# Side-chain swaps in a minibinder against a bacterial HEAT repeat protein

The surface that the binder covers on its target, a bacterial HEAT repeat domain-containing protein, is largely helical. It comprises a patch rich in aromatic residues and a stretch rich in leucine and methionine, with charged residues along the margins.

Target sequence: MGIPSMAQSREDVVAAISSVFPSAESERVLTLLDTYGVHPYERERERVQLAIISLSEGDEEKLRYFLSVAKRDYRDVLFWSEYAADAKIDTPEKKRQMRELFEMLGLQPPSSLQD

The 75-residue binder starts from this sequence: SEEDFSGLSEEEKARLAPAMKGAIAFFFFNLAFNKELSEEERKRKKSLLRRIVRVLEKLVGGPGPFPKSVEEVLQ

Co-folded model of the target and the binder:
Amino acid sequence: MGIPSMAQSREDVVAAISSVFPSAESERVLTLLDTYGVHPYERERERVQLAIISLSEGDEEKLRYFLSVAKRDYRDVLFWSEYAADAKIDTPEKKRQMRELFEMLGLQPPSSLQD
Amino acid sequence: SEEDFSGLSEEEKARLAPAMKGAIAFFFFNLAFNKELSEEERKRKKSLLRRIVRVLEKLVGGPGPFPKSVEEVLQ
Repeated sequence: MGIPSMAQSREDVVAAISSVFPSAESERVLTLLDTYGVHPYERERERVQLAIISLSEGDEEKLRYFLSVAKRDYRDVLFWSEYAADAKIDTPEKKRQMRELFEMLGLQPPSSLQD
Repeated sequence: SEEDFSGLSEEEKARLAPAMKGAIAFFFFNLAFNKELSEEERKRKKSLLRRIVRVLEKLVGGPGPFPKSVEEVLQ
């Protein structure tokens, strides 16, 4: 393979499905994802498909939702996938940052942000 | 408040913008997928999301395109 691995590929999509969905669902999921990328305005096919897989978290209902979002405007899906990790408040530092943000906005932080 | 952001350097604004996008995503996922939210909880979360979106617009210096799906969960 002479191409740098920075480009998203079909192989990356297939691997991502296997890591997120049970093997019994893999072909159905791939078939659903392949409905994206049919029209010229549906750009960055593999990158978008990877984002949909990630956002789905193994839930076909979420997969279908983000697939529909991508078909309306693929940039929405890319937006959510880039910041989904920041939406997971799983470290003390992220909790602190989110509390500080709420305080800057004049809002009471949710109790889930307390430690 | 709105005025607290006018004194921030461009570096400070760039640091805060990802945190605000994370907060937007946090509330979006709750509104879109948490089917157990009461009507009152949903209304409160929509209000918070609208405020955070408005603050982010001020940080980036104007109305910018937000994901269209944000508008869908705010309806």

Binding is only predicted here, with structures and outcomes alike coming from computation rather than experiment. Each step applies two swaps to the binder and is compared with the running best, which is initially the starting design.

## The aromatic patch and its polar margin

In step 1, the F29L/E72Y change is predicted to hurt binding severely. Binder F29, on helix 1, rests against target L55, F66 and A84, while binder E72, on helix 3, forms a salt bridge with target R72. Leucine offers less packing surface and tyrosine lacks the charge, so either could be responsible. The variant has no reliably modelled placement on the target.

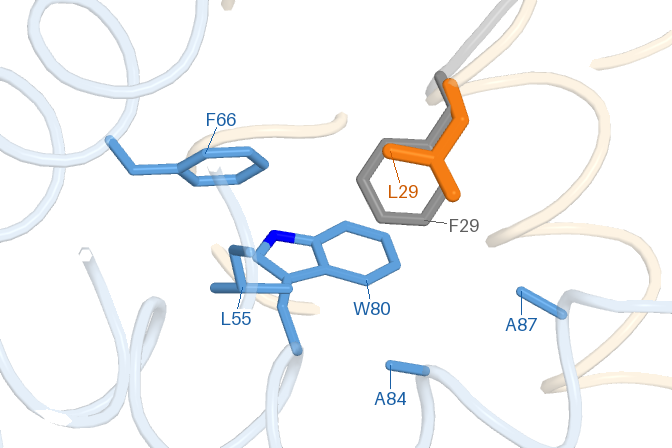
F29L beside target L55, F66, W80, A84 and A87, with the old side chain gray, the new one orange and target residues blue. In every panel, a dashed line is a polar contact in that particular model; the description keeps to bonds found in a majority of the models.

With D4A/V70A in step 2, binding is expected to fall far below that of the running best. Binder D4, in a loop, has no consistent partner, whereas V70, on helix 3, leans on target W80. No dependable bound structure emerges, but alanine may be too short to cover the tryptophan.

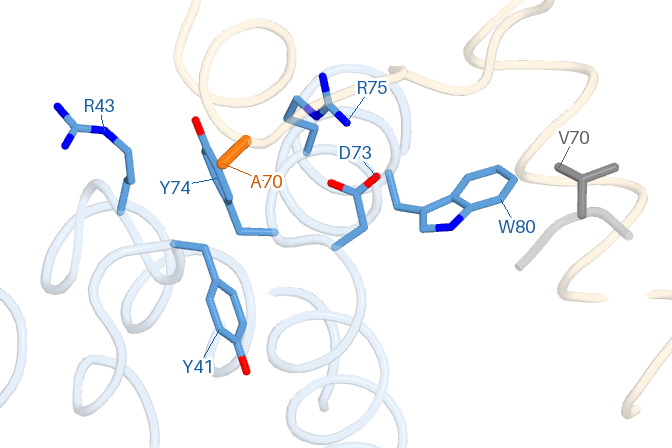
V70A overlaid on the earlier design's pose, with target residues including D73, Y74, R75 and W80.

Applied to the running best in step 3, P18A/S69K strongly disfavors predicted binding. Binder P18, on helix 1, only grazes target D86, but S69, on helix 3, hydrogen-bonds to target D76 and W80. A long lysine probably cannot reproduce the geometry of that small hydroxyl, although the variant's own contacts are uncertain.

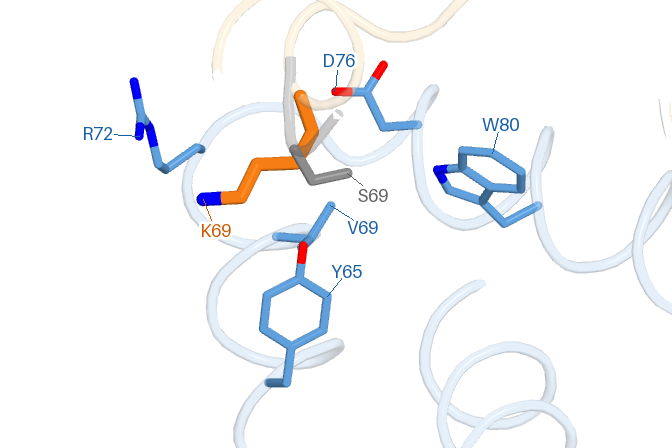
S69K among target Y65, V69, R72, D76 and W80.

In step 4, the F28V/F29R change greatly weakens computed binding. The neighboring helix 1 phenylalanines together cover target L55, Y65, F66, W80 and A84. The variant cannot be placed with confidence, plausibly because valine leaves a gap and arginine brings charge onto a nonpolar surface.

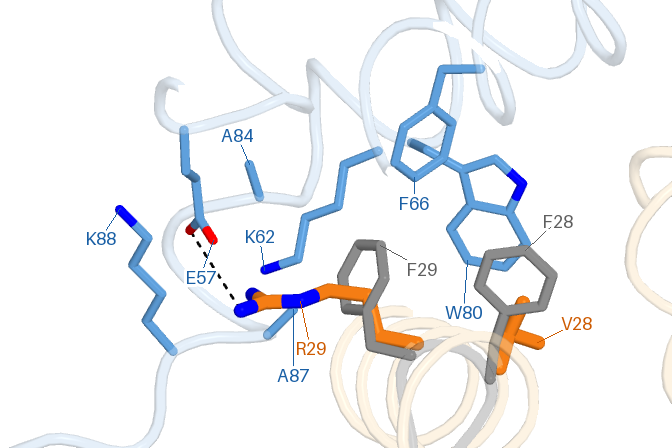
F28V/F29R with target residues including K62, F66, W80 and A84.

## The nonpolar face of helix 1 and its flanks

For I24R/V55Y in step 5, binding is expected to decrease sharply. Binder I24 lies against target W80, and V55, on helix 2, against target L105. Burying a charge is costly, and tyrosine may crowd a space suited to valine, but there is no trustworthy pose to confirm either explanation.

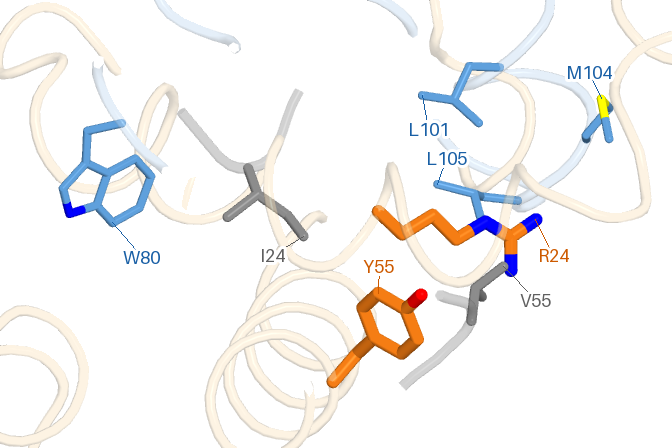
I24R/V55Y superimposed on the earlier design's pose, with target W80, L101, M104 and L105.

In step 6, M20E/F33R heavily disfavors modelled binding. Binder M20 meets target L101, and F33 lies across target K62, Y65 and F66. Both swaps replace hydrophobic packing groups with charges that prefer water, which may explain why the bound arrangement becomes uncertain.

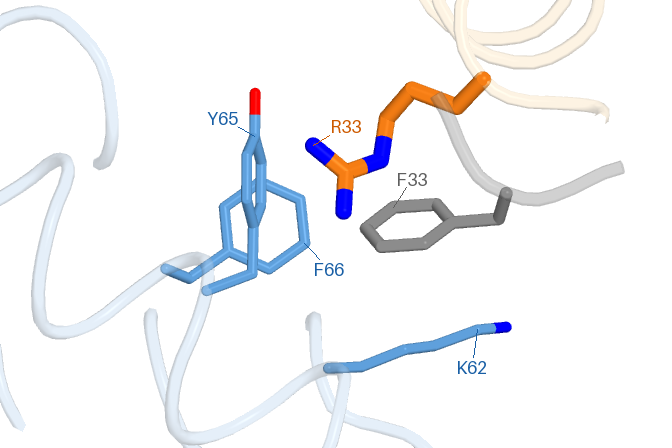
F33R laid onto the earlier design's pose, beside target K62, Y65 and F66.

The K21T/F28M change in step 7 is predicted to hurt binding. Binder K21 runs along target Y83, and F28 contacts target Y65, F66 and W80. The new contacts cannot be assigned, but threonine has less reach than lysine, and flexible methionine may be a poor substitute for a flat ring among aromatics.

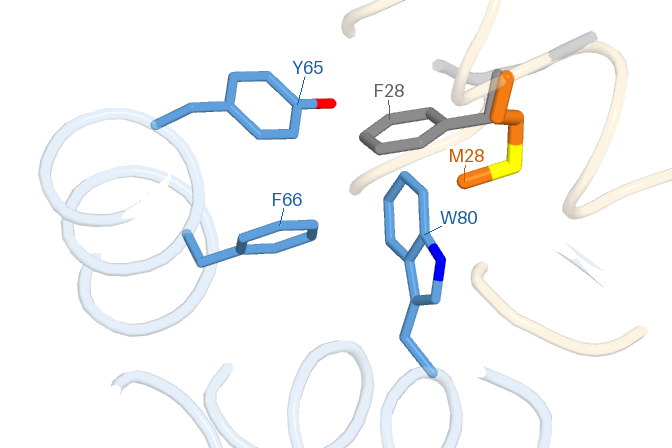
F28M with target Y65, F66 and W80.

With F29E/P67E in step 8, expected binding drops steeply. Binder F29 occupies the aromatic patch, and loop residue P67 sits against target D76, F79 and W80. No pose is well supported; one glutamate would presumably face nonpolar residues, and the other could repel target D76.

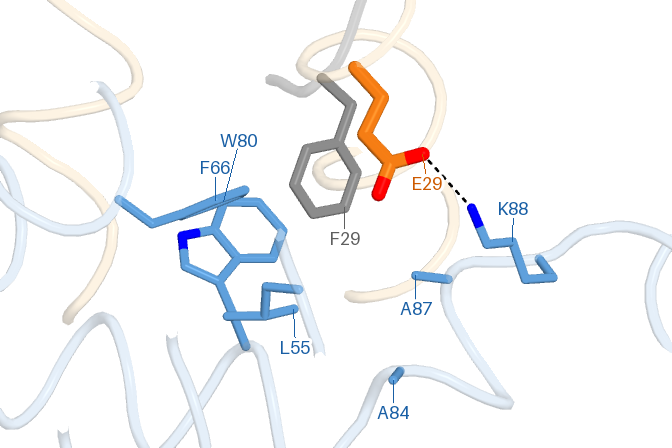
F29E amid target L55, F66, W80, A84, A87 and K88.

Applied in step 9, M20R/V55I disfavors predicted binding. Binder positions 20 and 55 lose their respective contacts with target L101 and L105 and find no lasting replacements. Arginine seems poorly matched to this leucine surface, though its effect is not isolated. New packing of binder L8 on target M104 and binder L16 on target E100 apparently fails to compensate.

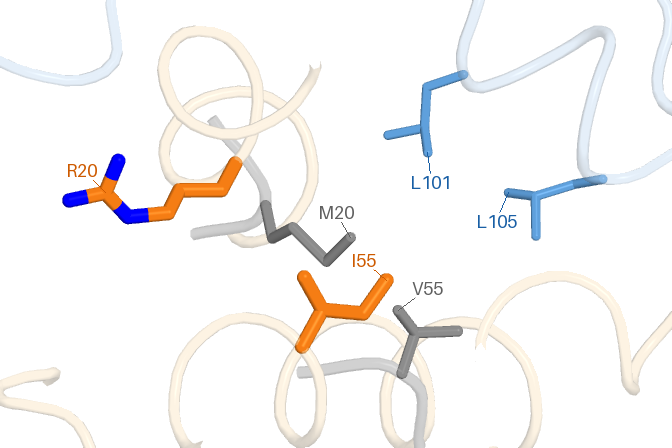
M20R/V55I with target L101 and L105.

In step 10, the F27G/F28I change badly hurts computed binding. Glycine removes the side chain that meets target F102 and may destabilize helix 1, while isoleucine removes the ring beside target Y65, F66 and W80. The variant's placement is unresolved, and the starting design remains the running best.

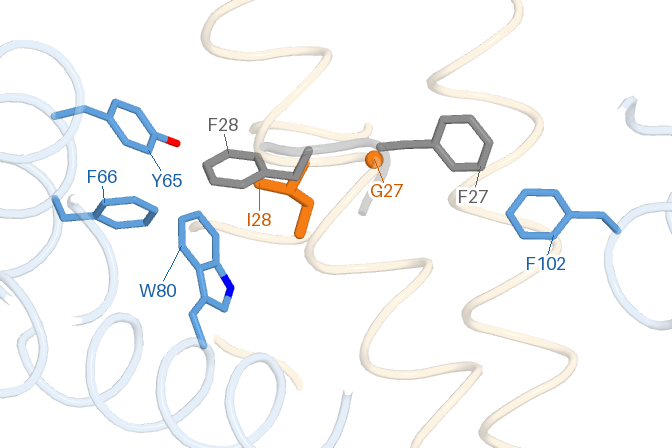
F27G/F28I with target Y65, F66, W80 and F102.

## The target's loops and aromatic side chains

With K45Y/K68R in step 11, binding is expected to increase, and the variant becomes the running best. On helix 2, binder K45 has no regular partner, whereas Y45 lies against target P110, a common pairing of aromatic ring and proline. On helix 3, R68 gives up the lysine's salt bridge to target D73 and sits near the like-charged target R72. The benefit therefore plausibly arises around target P110 and Q108, which binder F27 and R44 now also reach, but neither swap is tested alone.

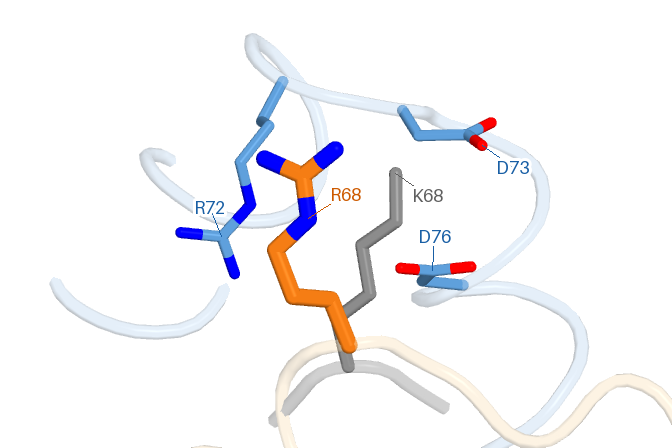
K68R near target R72, D73 and D76.

Applied to this running best in step 12, M20L/F28Y is roughly neutral for predicted binding and is not kept. Binder L20 preserves the contact with target L101. Binder Y28 retains its aromatic partners and adds a hydrogen bond to target Y65, while other contacts come and go. Conserving hydrophobic or aromatic character appears to be tolerated.

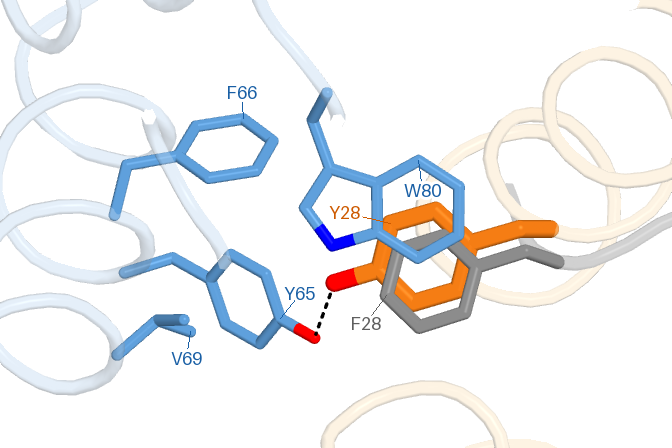
F28Y with target Y65, F66, V69 and W80.

The K21Q/P67N change in step 13 leaves computed binding about level and is also set aside. Binder Q21 exchanges a salt bridge with target E82 for a hydrogen bond to Y83 and contact with F79. Binder N67 only brushes target D76, although binder P65 gains a backbone hydrogen bond to that residue. These gains and losses may cancel.

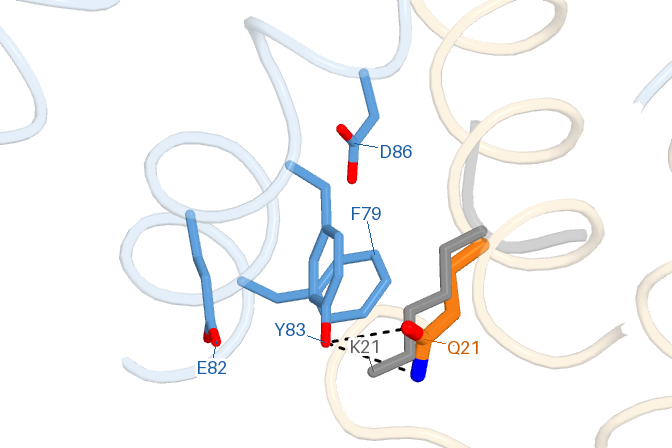
K21Q with target F79, E82, Y83 and D86.

## The surfaces around target Y83 and F102

For A25V/L48S in step 14, binding is expected to rise, and both swaps are carried forward. On helix 1, binder A25 touches target Y83, and the larger valine also reaches A84, perhaps filling spare room. On helix 2, S48 contacts target L105 in place of L107. Binder K21 gains a salt bridge with target D86 amid other rearrangements, so the cause may be distributed.

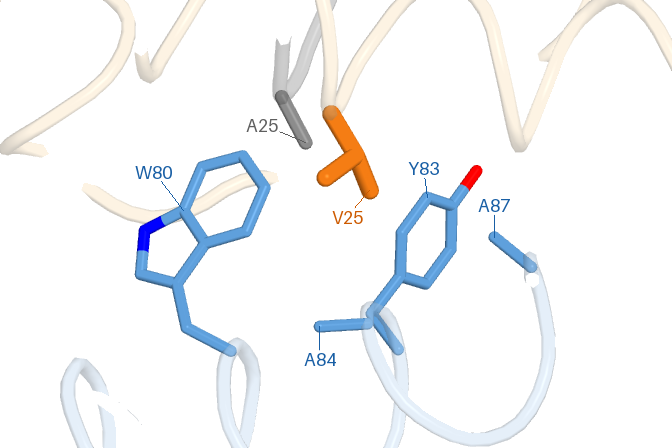
A25V with target W80, Y83, A84 and A87.

In step 15, V25A/A32V disfavors modelled binding and is dropped. Binder A25 touches target W80 and Y83 but loses A84, and the salt bridge from binder K21 disappears. Binder V32 makes fuller contact with target Y65 than alanine does. Together with the previous step, this suggests a preference for valine at position 25, although V32 could carry its own penalty.

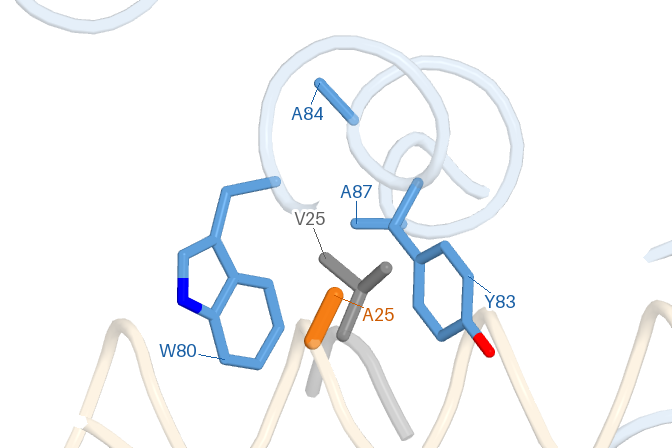
V25A with target W80, Y83, A84 and A87.

In step 16, the P18R/F27L change is predicted to help binding and is retained. Where binder P18 has no persistent contact, R18 lies along target Y83 and forms a salt bridge with D86. Replacing proline may also benefit helix 1. Binder L27 keeps target F102 but gives up L105 and L107. The binder also shifts, and its F5 leaves target L101, M104 and L105, so credit cannot be assigned to one contact.

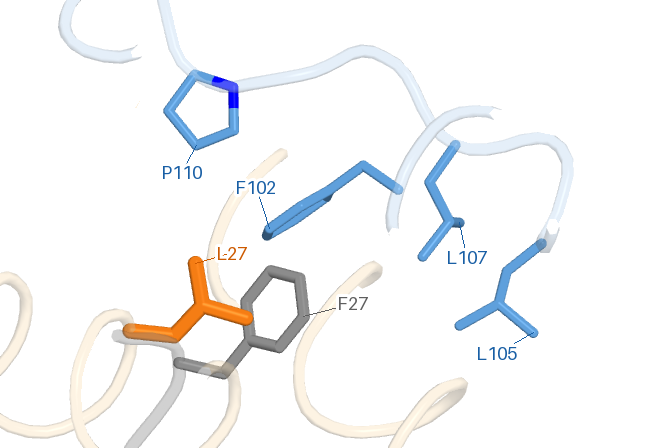
F27L with target F102, L105, L107 and P110.

With K21L/F26Y in step 17, binding is expected to decrease, leaving the running best unchanged. Binder L21 still meets target F79 and Y83 but cannot supply the lysine's hydrogen bond to Y83. Binder Y26 gains a hydrogen bond to target S112 but loses A87, and binder I24 parts from target W80. The new bond apparently does not offset these losses.

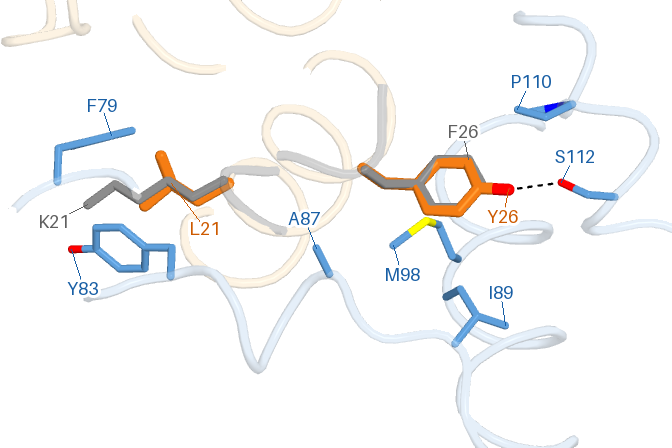
K21L/F26Y with target F79, Y83, A87, I89, M98, P110 and S112.

## The whole interface

The best design overall comes from step 16 and carries P18R/A25V/F27L/K45Y/L48S/K68R. Its predicted binding is far better than that of the starting design, and its interface is modelled with confidence.

Final sequence: SEEDFSGLSEEEKARLARAMKGAIVFLFFNLAFNKELSEEERKRYKSSLRRIVRVLEKLVGGPGPFPRSVEEVLQ

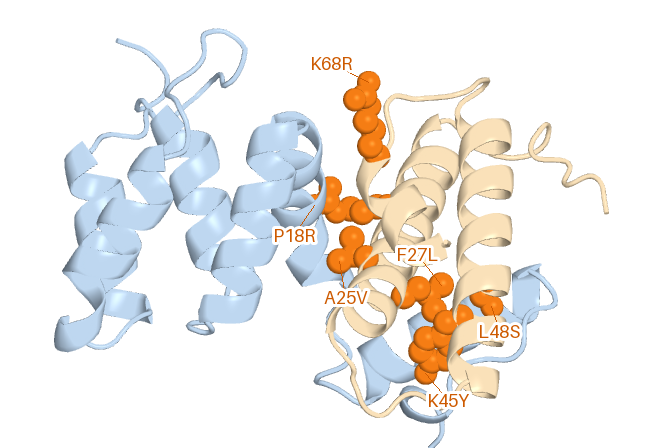
The final complex, with the target pale blue, the binder pale orange and side chains that differ from the start as orange spheres.

Because the swaps come in pairs, preferences at individual positions are inferences. The predictions favor a hydrophobic face on binder helix 1, with aromatic rings at 28, 29 and 33 around target F66, and aliphatic side chains at 24 and 25 against target W80. Nonpolar residues at binder positions 20, 26, 27 and 55 suit the stretch from target M98 to L105.

Around this core, the predictions favor binder R18 near target D86, a hydrogen-bonding side chain at 21 beside target Y83, and Y45 against target P110. They also favor keeping binder S69 and V70 at target W80, and binder E72 opposite target R72. They argue against placing charges on the nonpolar face, replacing the rings at binder positions 28 and 29 with nonaromatic side chains, or putting a long side chain in place of binder S69.